Q: How does an antibody grip a site that mixes charged and aromatic side chains across helix, strand and loop? The target is an antibiotic biosynthesis monooxygenase from a Flavobacteriaceae bacterium, and the binder is an Fv, numbered sequentially along each chain.

The target sequence is MHILNITFSVDPSVEEGFVSAVQQQIIPKLDHKSSLLRIHSDANTHPTFGLQIEFDSSSAVRDFKNIGLESIYQQLHTPFPNKWVSFATELEKLIP

The starting Fv is VH: EVQLLESGGRLVQPGGSLTLSCAASGFTIRESYISWLRQAPGKGLEWVSGITQDGGFTYYAASVKGRFTISRDNSKNTLYLQMNSLTADDTAVYYCAKTLGDPELPFYFHYWGQGTLVTVSS VL: DIQMTQSPSTLSASVGDRVNITCRASQSIGKNLAWYQQKPGKAPKFLMYKGKNLLTGVPSRFSGSGSGTEFTLTISSLQPDDFATYYCQHASFFTYTFGQGTKVEIK

Predicted complex (target, then binder):
Amino acid sequence: MHILNITFSVDPSVEEGFVSAVQQQIIPKLDHKSSLLRIHSDANTHPTFGLQIEFDSSSAVRDFKNIGLESIYQQLHTPFPNKWVSFATELEKLIP
Amino acid sequence: EVQLLESGGRLVQPGGSLTLSCAASGFTIRESYISWLRQAPGKGLEWVSGITQDGGFTYYAASVKGRFTISRDNSKNTLYLQMNSLTADDTAVYYCAKTLGDPELPFYFHYWGQGTLVTVSS
Amino acid sequence: DIQMTQSPSTLSASVGDRVNITCRASQSIGKNLAWYQQKPGKAPKFLMYKGKNLLTGVPSRFSGSGSGTEFTLTISSLQPDDFATYYCQHASFFTYTFGQGTKVEIK
């Protein structure tokens, strides 16, 4: 199993609305099992979240990065321009 | 090895136009937050424009918005700055700069090119 | 917008001196501050992030302190290679503000 992990760093001023948009607008439209996580770290200076999306293969992750990821970013850019950054990482689940 | 190489700086008359290029190597420009910054002679640093990873949303300092356009060509791994309606206030060394690909450090310019000089003078 | 003010604008010092450079933000920026070193004719060099964390390869004589609105860059024993201009930077989501610079010169 492969996971696309999208880490978001979010301006505190839009945190609640951003999390709500991911939970209510992004996740329900995904054709993949997904979860939204808060990331706790002393190194984080802004609210930080992980959106994890499950895939059957690395090629499925790559296809999603080319088309689906852009759609997620567009949906978050429109209501929250200049208020977040992201970094996407592919993970391979080694132990079920 | 991450490297950035600016080119295209030259003497231009007021009201003129110019395109700067930044050739990137050692990383994929599409997957990066990358910016143009400038420094007028004897002055401090000023952020000019930036482009996000995937989706390619663009941002501009108020001083250049409407006159400058940032873009990239992913197949050439190259960043561009189209500058229009130039004035003497745009005279500077222009740098391209890359942040780290770490969500905790997306705001700090770790890698810089050598700069290219733009002079706007009649 | 947040404004960054450095002091002093110019500092004259001798090799071996301890020097302090102050950066003040017009409002609290937490720890969201970087320091850069720039030598004439060269691009800025990234020294320090989050107010105190040195990048790999930066000499340990450099240290940083502060949070909120006031930050200090300290060079504990100035070396010939340290004569340069130093910039602080507040960074947030596509809002990048630099201080005006502090030039460290030979006395």
């Amino acid at each position: 199993m492969h996971i696309l992990n999208i880490t978001f760093s979010v301006d505190p001023s839009v945190e609640e609305g951003f999390v709500s948009a991911v939970q209510q607008q992004i996740i329900p439209k995904l054709d993949h099992k997904s979860s939204l996580l808060r990331i706790h770290s002393d190194a984080n200076t802004h609210p930080t979240f992980g959106l994890q999306i499950e895939f059957d293969s690395s090629s499925a992750v790559r296809d999603f990065k080319n088309i689906g990821l852009e759609s997620i970013y567009q949906q978050l850019h429109t209501p929250f321009p200049n208020k977040w950054v992201s970094f996407a990482t592919e993970l391979e689940k080694l132990i079920p | 090895e991450v490297q950035l190489l600016e080119s295209g700086g030259r003497l231009v008359q007021p009201g003129g136009s110019l395109t700067l290029s930044c050739a990137a190597s050692g990383f994929t420009i599409r997957e990066s937050y990358i910016s143009w910054l400038r420094q007028a002679p004897g002055k401090g640093l000023e952020w000019v424009s930036g482009i996000t990873q995937d989706g390619g949303f663009t941002y501009y300092a108020a001083s250049v918005k409407g006159r400058f356009t940032i873009s990239r060509d992913n197949s050439k791994n190259t960043l561009y700055l189209q500058m229009n309606s130039l004035t003497a206030d745009d005279t500077a060394v222009y740098y391209c700069a890359k942040t780290l690909g770490d969500p905790e450090l997306p705001f700090y310019f770790h890698y810089w090119g050598q700069g290219t000089l733009v002079t706007v003078s009649s | 917008d947040i404004q960054m003010t450095q002091s002093p604008s110019t500092l004259s010092a001798s090799v071996g001196d301890r020097v302090n450079i102050t950066c003040r933000a017009s409002q609290s920026i937490g720890k969201n501050l970087a320091w850069y070193q720039q030598k004439p004719g060269k691009a800025p060099k990234f020294l320090m992030y989050k107010g105190k964390n040195l990048l790999t390869g930066v000499p340990s004589r450099f240290s940083g302190s502060g949070s909120g609105t006031e930050f200090t860059l300290t060079i504990s024993s100035l070396q010939p290679d340290d004569f340069a201009t130093y910039y602080c930077q507040h960074a947030s989501f596509f809002t990048y503000t630099f201080g005006q610079g502090t030039k460290v010169e030979i006395k």

A: It has to cover greasy patches while giving the polar groups it buries a substitute for water. All structures and binding outcomes here are computed, not measured. Initially, heavy CDR-H2 lies against the target's helical Y73, Q74 and H77, heavy Y33 meets the strand at V85 and S86, and light F93 nestles among the target's S9, V10, D11, H46 and N82 to V85.

Q: What does heavy Q53->P in CDR-H2 do?

A: Computed binding goes up, and this candidate becomes the running best. The glutamine hydrogen-bonds to the target's Y73 and S86, whereas proline only grazes Y73. The contacts don't explain the gain, though proline may steady the loop.

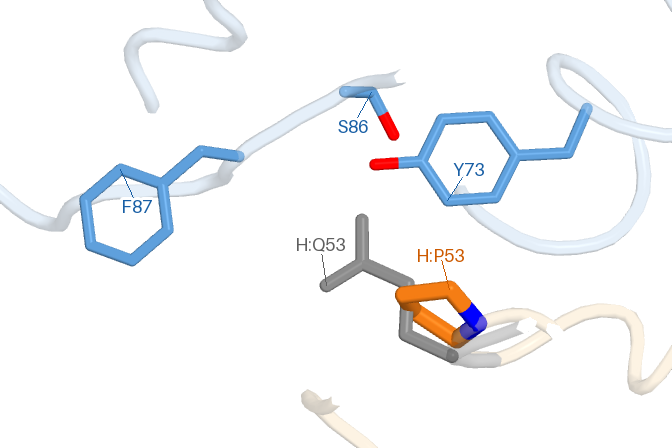
Heavy Q53->P beside target Y73, S86 and F87, with the old side chain gray, the new one orange and target residues blue. In every panel, a dashed line is a polar contact in that particular model; some don't hold up in repeat predictions, and the text doesn't count them.

Q: And light F93->Y, in CDR-L3?

A: It ranks worse, so phenylalanine stays. Tyrosine keeps most of the packing, loses the target's N82, and adds hydrogen bonds to S9, H46 and the backbone from S9 to D11. Perhaps those bonds don't repay the cost of pulling a hydroxyl out of water.

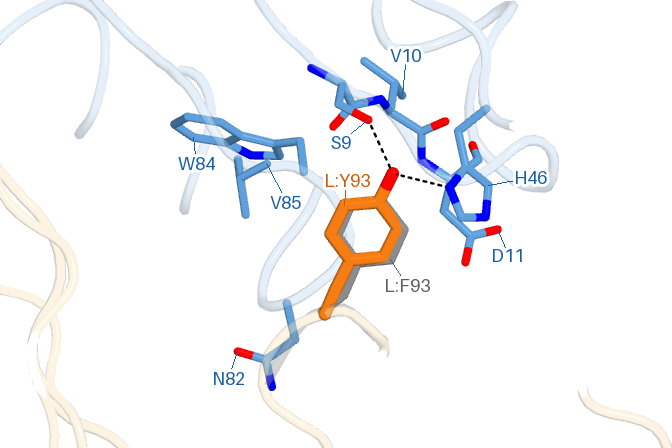
Light F93->Y among target S9, V10, D11, H46, N82, W84 and V85.

Q: What about pairing heavy R30->L with heavy Y33->F in CDR-H1?

A: That is a large predicted loss. In the running best, heavy R30 hydrogen-bonds to the target's N66 backbone and heavy Y33 to its S86 backbone. Neither new side chain can make such a bond, but this candidate has no reliably placed structure, and the blame can't be divided.

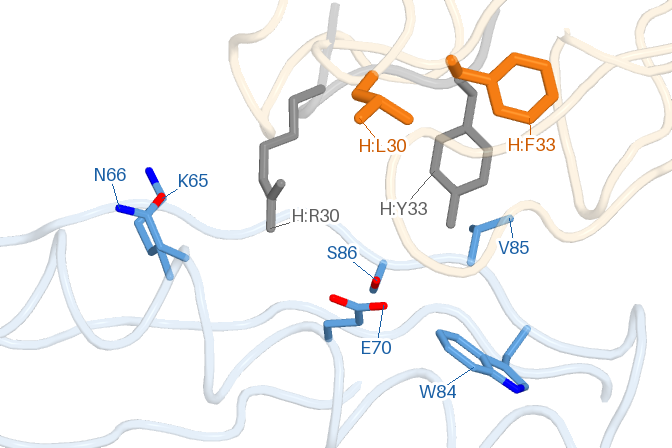
Heavy Y33->F and R30->L with target K65, N66, E70, W84, V85 and S86.

Q: Suppose the swaps are heavy R30->M and light F93->M?

A: Computed binding drops sharply. Heavy M30 merely brushes the target's N66, without the hydrogen bond, while light M93 lets go of the target's N82 and V85. Either the missing donor or the missing ring could be responsible.

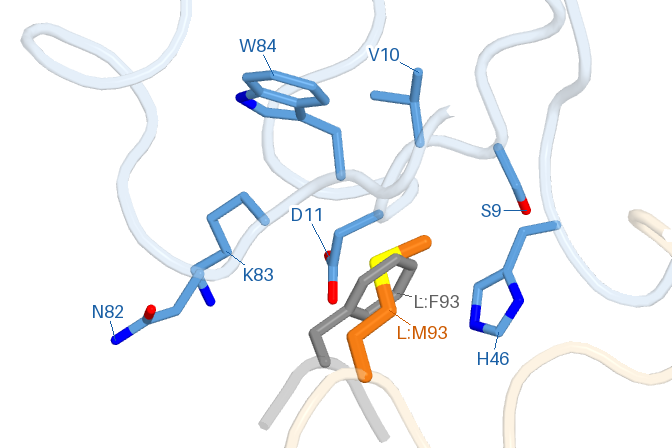
Light F93->M with target S9, V10, D11, H46, N82, K83 and W84.

Q: How does heavy D54->M in CDR-H2 fare?

A: It is expected to help and is carried forward. Aspartate rests against the target's L69 and Y73; methionine keeps both and reaches E70, although heavy F57 slips off Y73. A neutral, greasy side chain plausibly suits this patch better than an acid near the target's E70.

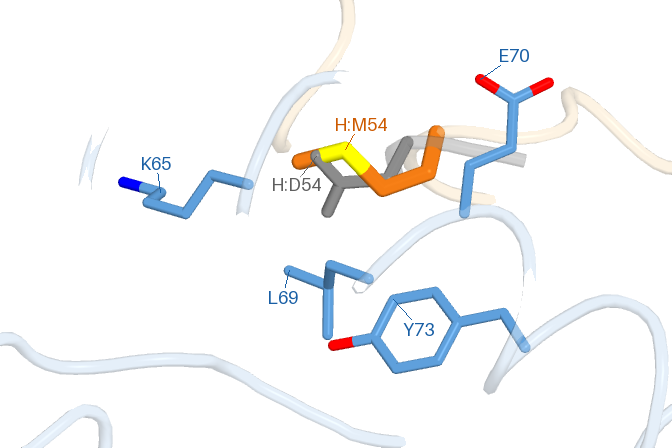
Heavy D54->M against target K65, L69, E70 and Y73.

Q: What happens with heavy F57->T, further along that loop?

A: The candidate ranks far worse. Phenylalanine lies across the target's Q74 and H77, while threonine reaches only H77, probably too short to span that stretch of helix.

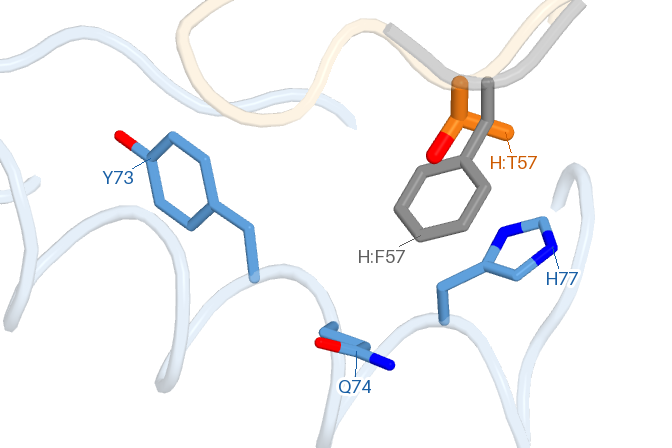
Heavy F57->T beside target Y73, Q74 and H77.

Q: And heavy R30->Y together with light F93->Y?

A: The pair is expected to hurt badly. Heavy R30 now has a salt bridge to the target's E70 as well as its N66 backbone bond, and tyrosine offers just a hydrogen bond to E70. Light Y93 again adds hydrogen bonds around the target's S9. That swap alone gave a smaller loss earlier, suggesting that the arginine matters too.

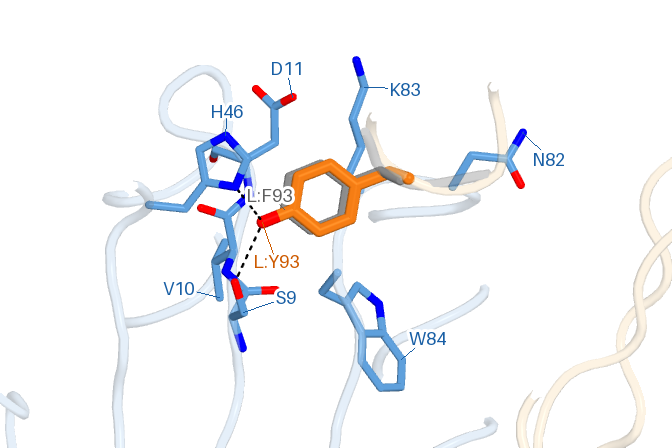
Light F93->Y amid target S9, V10, D11, H46, N82, K83 and W84.

Q: What comes of heavy E31->Y in CDR-H1?

A: Computed binding goes down. The glutamate forms a salt bridge with the target's K65, and tyrosine finds no lasting contact. The lost charge pair is the likely cost.

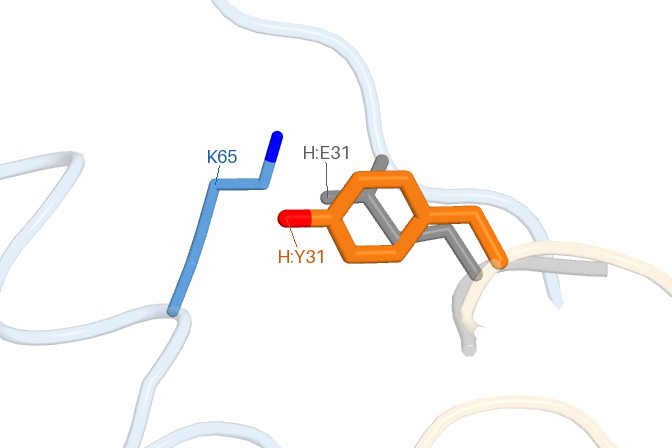
Heavy E31->Y near target K65.

Q: What about heavy G55->Y with heavy Y59->E, both in CDR-H2?

A: They rank about level with the running best and aren't kept. Where glycine hardly meets the target's E70, heavy Y55 settles against E70 and Q74. Heavy E59 keeps a hydrogen bond to the target's N82 but gives up H77, and light F94 loses the target's V85. The changes may cancel.

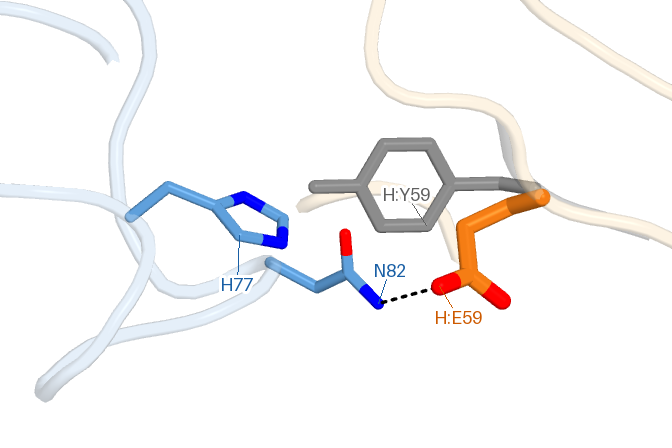
Heavy Y59->E with target H77 and N82.

Q: And heavy M54->Y with heavy G55->A?

A: This is a predicted gain, and both swaps enter the running best. Heavy Y54 covers the target's L69 and Y73 but not E70, and heavy A55 skims E70 and Y73. Heavy F57 regains the target's Y73, while heavy E31 loses its bridge to K65, so that bridge seems dispensable here. Better aromatic packing around the target's Y73 may be the reason, but neither swap can be credited alone.

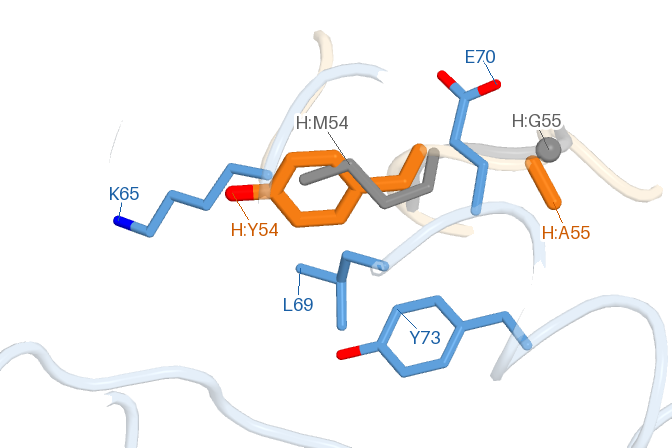
Heavy M54->Y and G55->A with target K65, L69, E70 and Y73.

Q: How do heavy F57->I and light F94->H do together?

A: They rank worse. Of the target's Y73, Q74 and H77, isoleucine holds only H77. In CDR-L3, light F94 presses on the target's N82 and V85, which the more polar histidine scarcely reaches. Thinner packing at either spot could account for it.

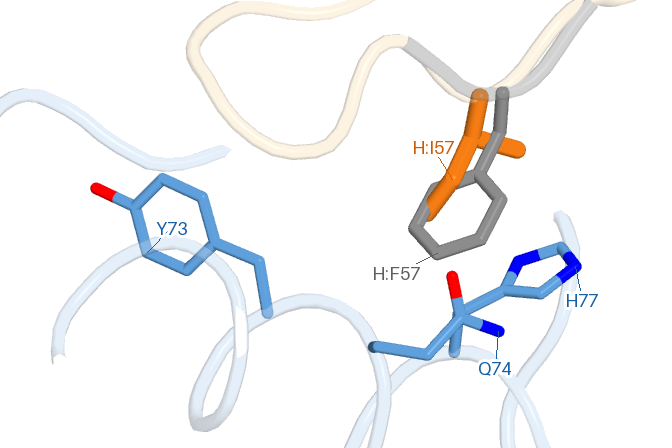
Heavy F57->I facing target Y73, Q74 and H77.

Q: What does heavy G101->N do in CDR-H3?

A: Computed binding is essentially unchanged, and glycine stays. Asparagine turns a glancing contact with the target's F87 into packing, but a polar amide may gain little from that ring.

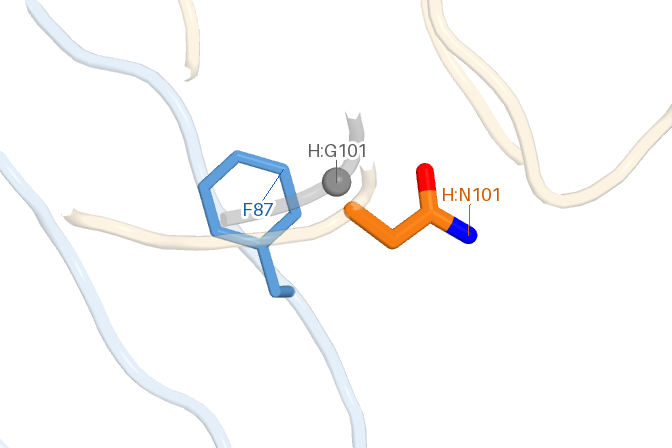
Heavy G101->N next to target F87.

Q: And heavy F57->T, now with heavy Y54 and A55 in place?

A: It brings a predicted loss, less severe than before. Threonine keeps the target's H77 but gives up Y73 and Q74. Isoleucine has the same short reach, which points to a need for a broad ring.

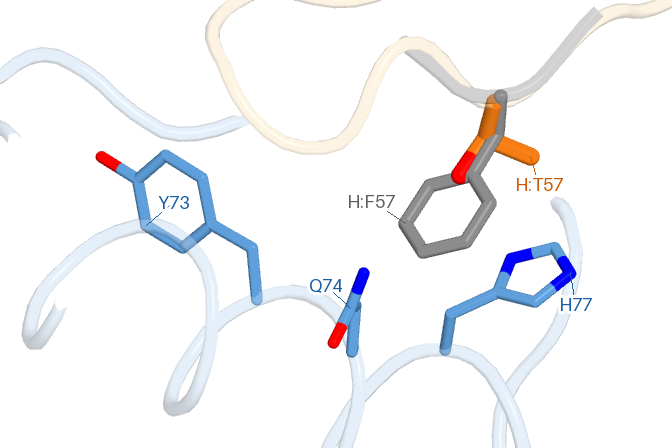
Heavy F57->T alongside target Y73, Q74 and H77.

Q: What about heavy Y33->Q?

A: Computed binding falls a long way. Tyrosine leans on the target's V85 and hydrogen-bonds to the S86 backbone; glutamine loses the bond and hardly meets V85. The rigid ring probably both packs and positions the hydroxyl.

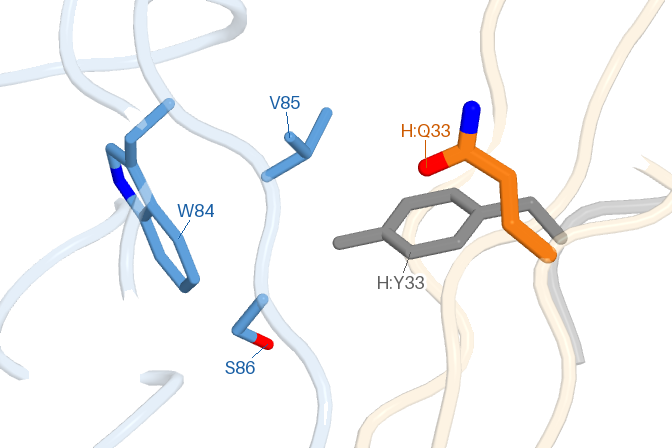
Heavy Y33->Q by target W84, V85 and S86.

Q: And heavy Y54->P?

A: It ranks much worse. Proline keeps the target's Y73 but loses L69, and a second proline beside heavy P53 may also distort the loop.

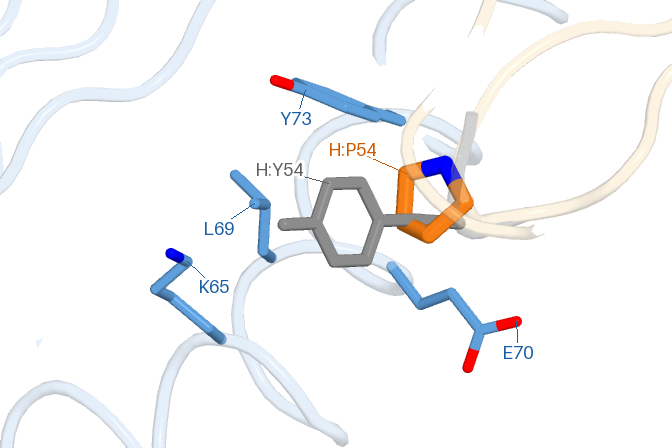
Heavy Y54->P with target K65, L69, E70 and Y73.

Q: Which design is best overall?

A: The one carrying heavy Q53->P, D54->Y and G55->A. It ranks far better than the start, and its interface is predicted with confidence.

Its sequence is VH: EVQLLESGGRLVQPGGSLTLSCAASGFTIRESYISWLRQAPGKGLEWVSGITPYAGFTYYAASVKGRFTISRDNSKNTLYLQMNSLTADDTAVYYCAKTLGDPELPFYFHYWGQGTLVTVSS VL: DIQMTQSPSTLSASVGDRVNITCRASQSIGKNLAWYQQKPGKAPKFLMYKGKNLLTGVPSRFSGSGSGTEFTLTISSLQPDDFATYYCQHASFFTYTFGQGTKVEIK

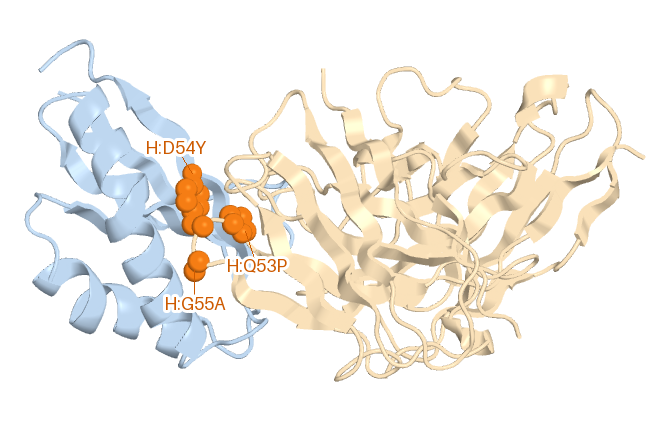
The whole final complex, with the target pale blue, the binder pale orange and the side chains that differ from the start as orange spheres.

Q: So what does this target want from a binder?

A: The predictions favor aromatic cover on its helix: heavy Y54 over L69 and Y73, and heavy F57 across Y73, Q74 and H77, supported by heavy P53. They favor heavy Y33 on the target's V85 and S86 strand, and phenylalanine at light 93 between the target's S9 and W84. Heavy R30, paired with the target's N66 and E70, also looks worth keeping, though it is only ever swapped in combination.

They disfavor an acid or proline at heavy 54, smaller side chains at heavy 57, glutamine at heavy 33, tyrosine at heavy 31 and a hydroxyl at light 93. Extra hydrogen bonds alone don't guarantee better predicted binding here.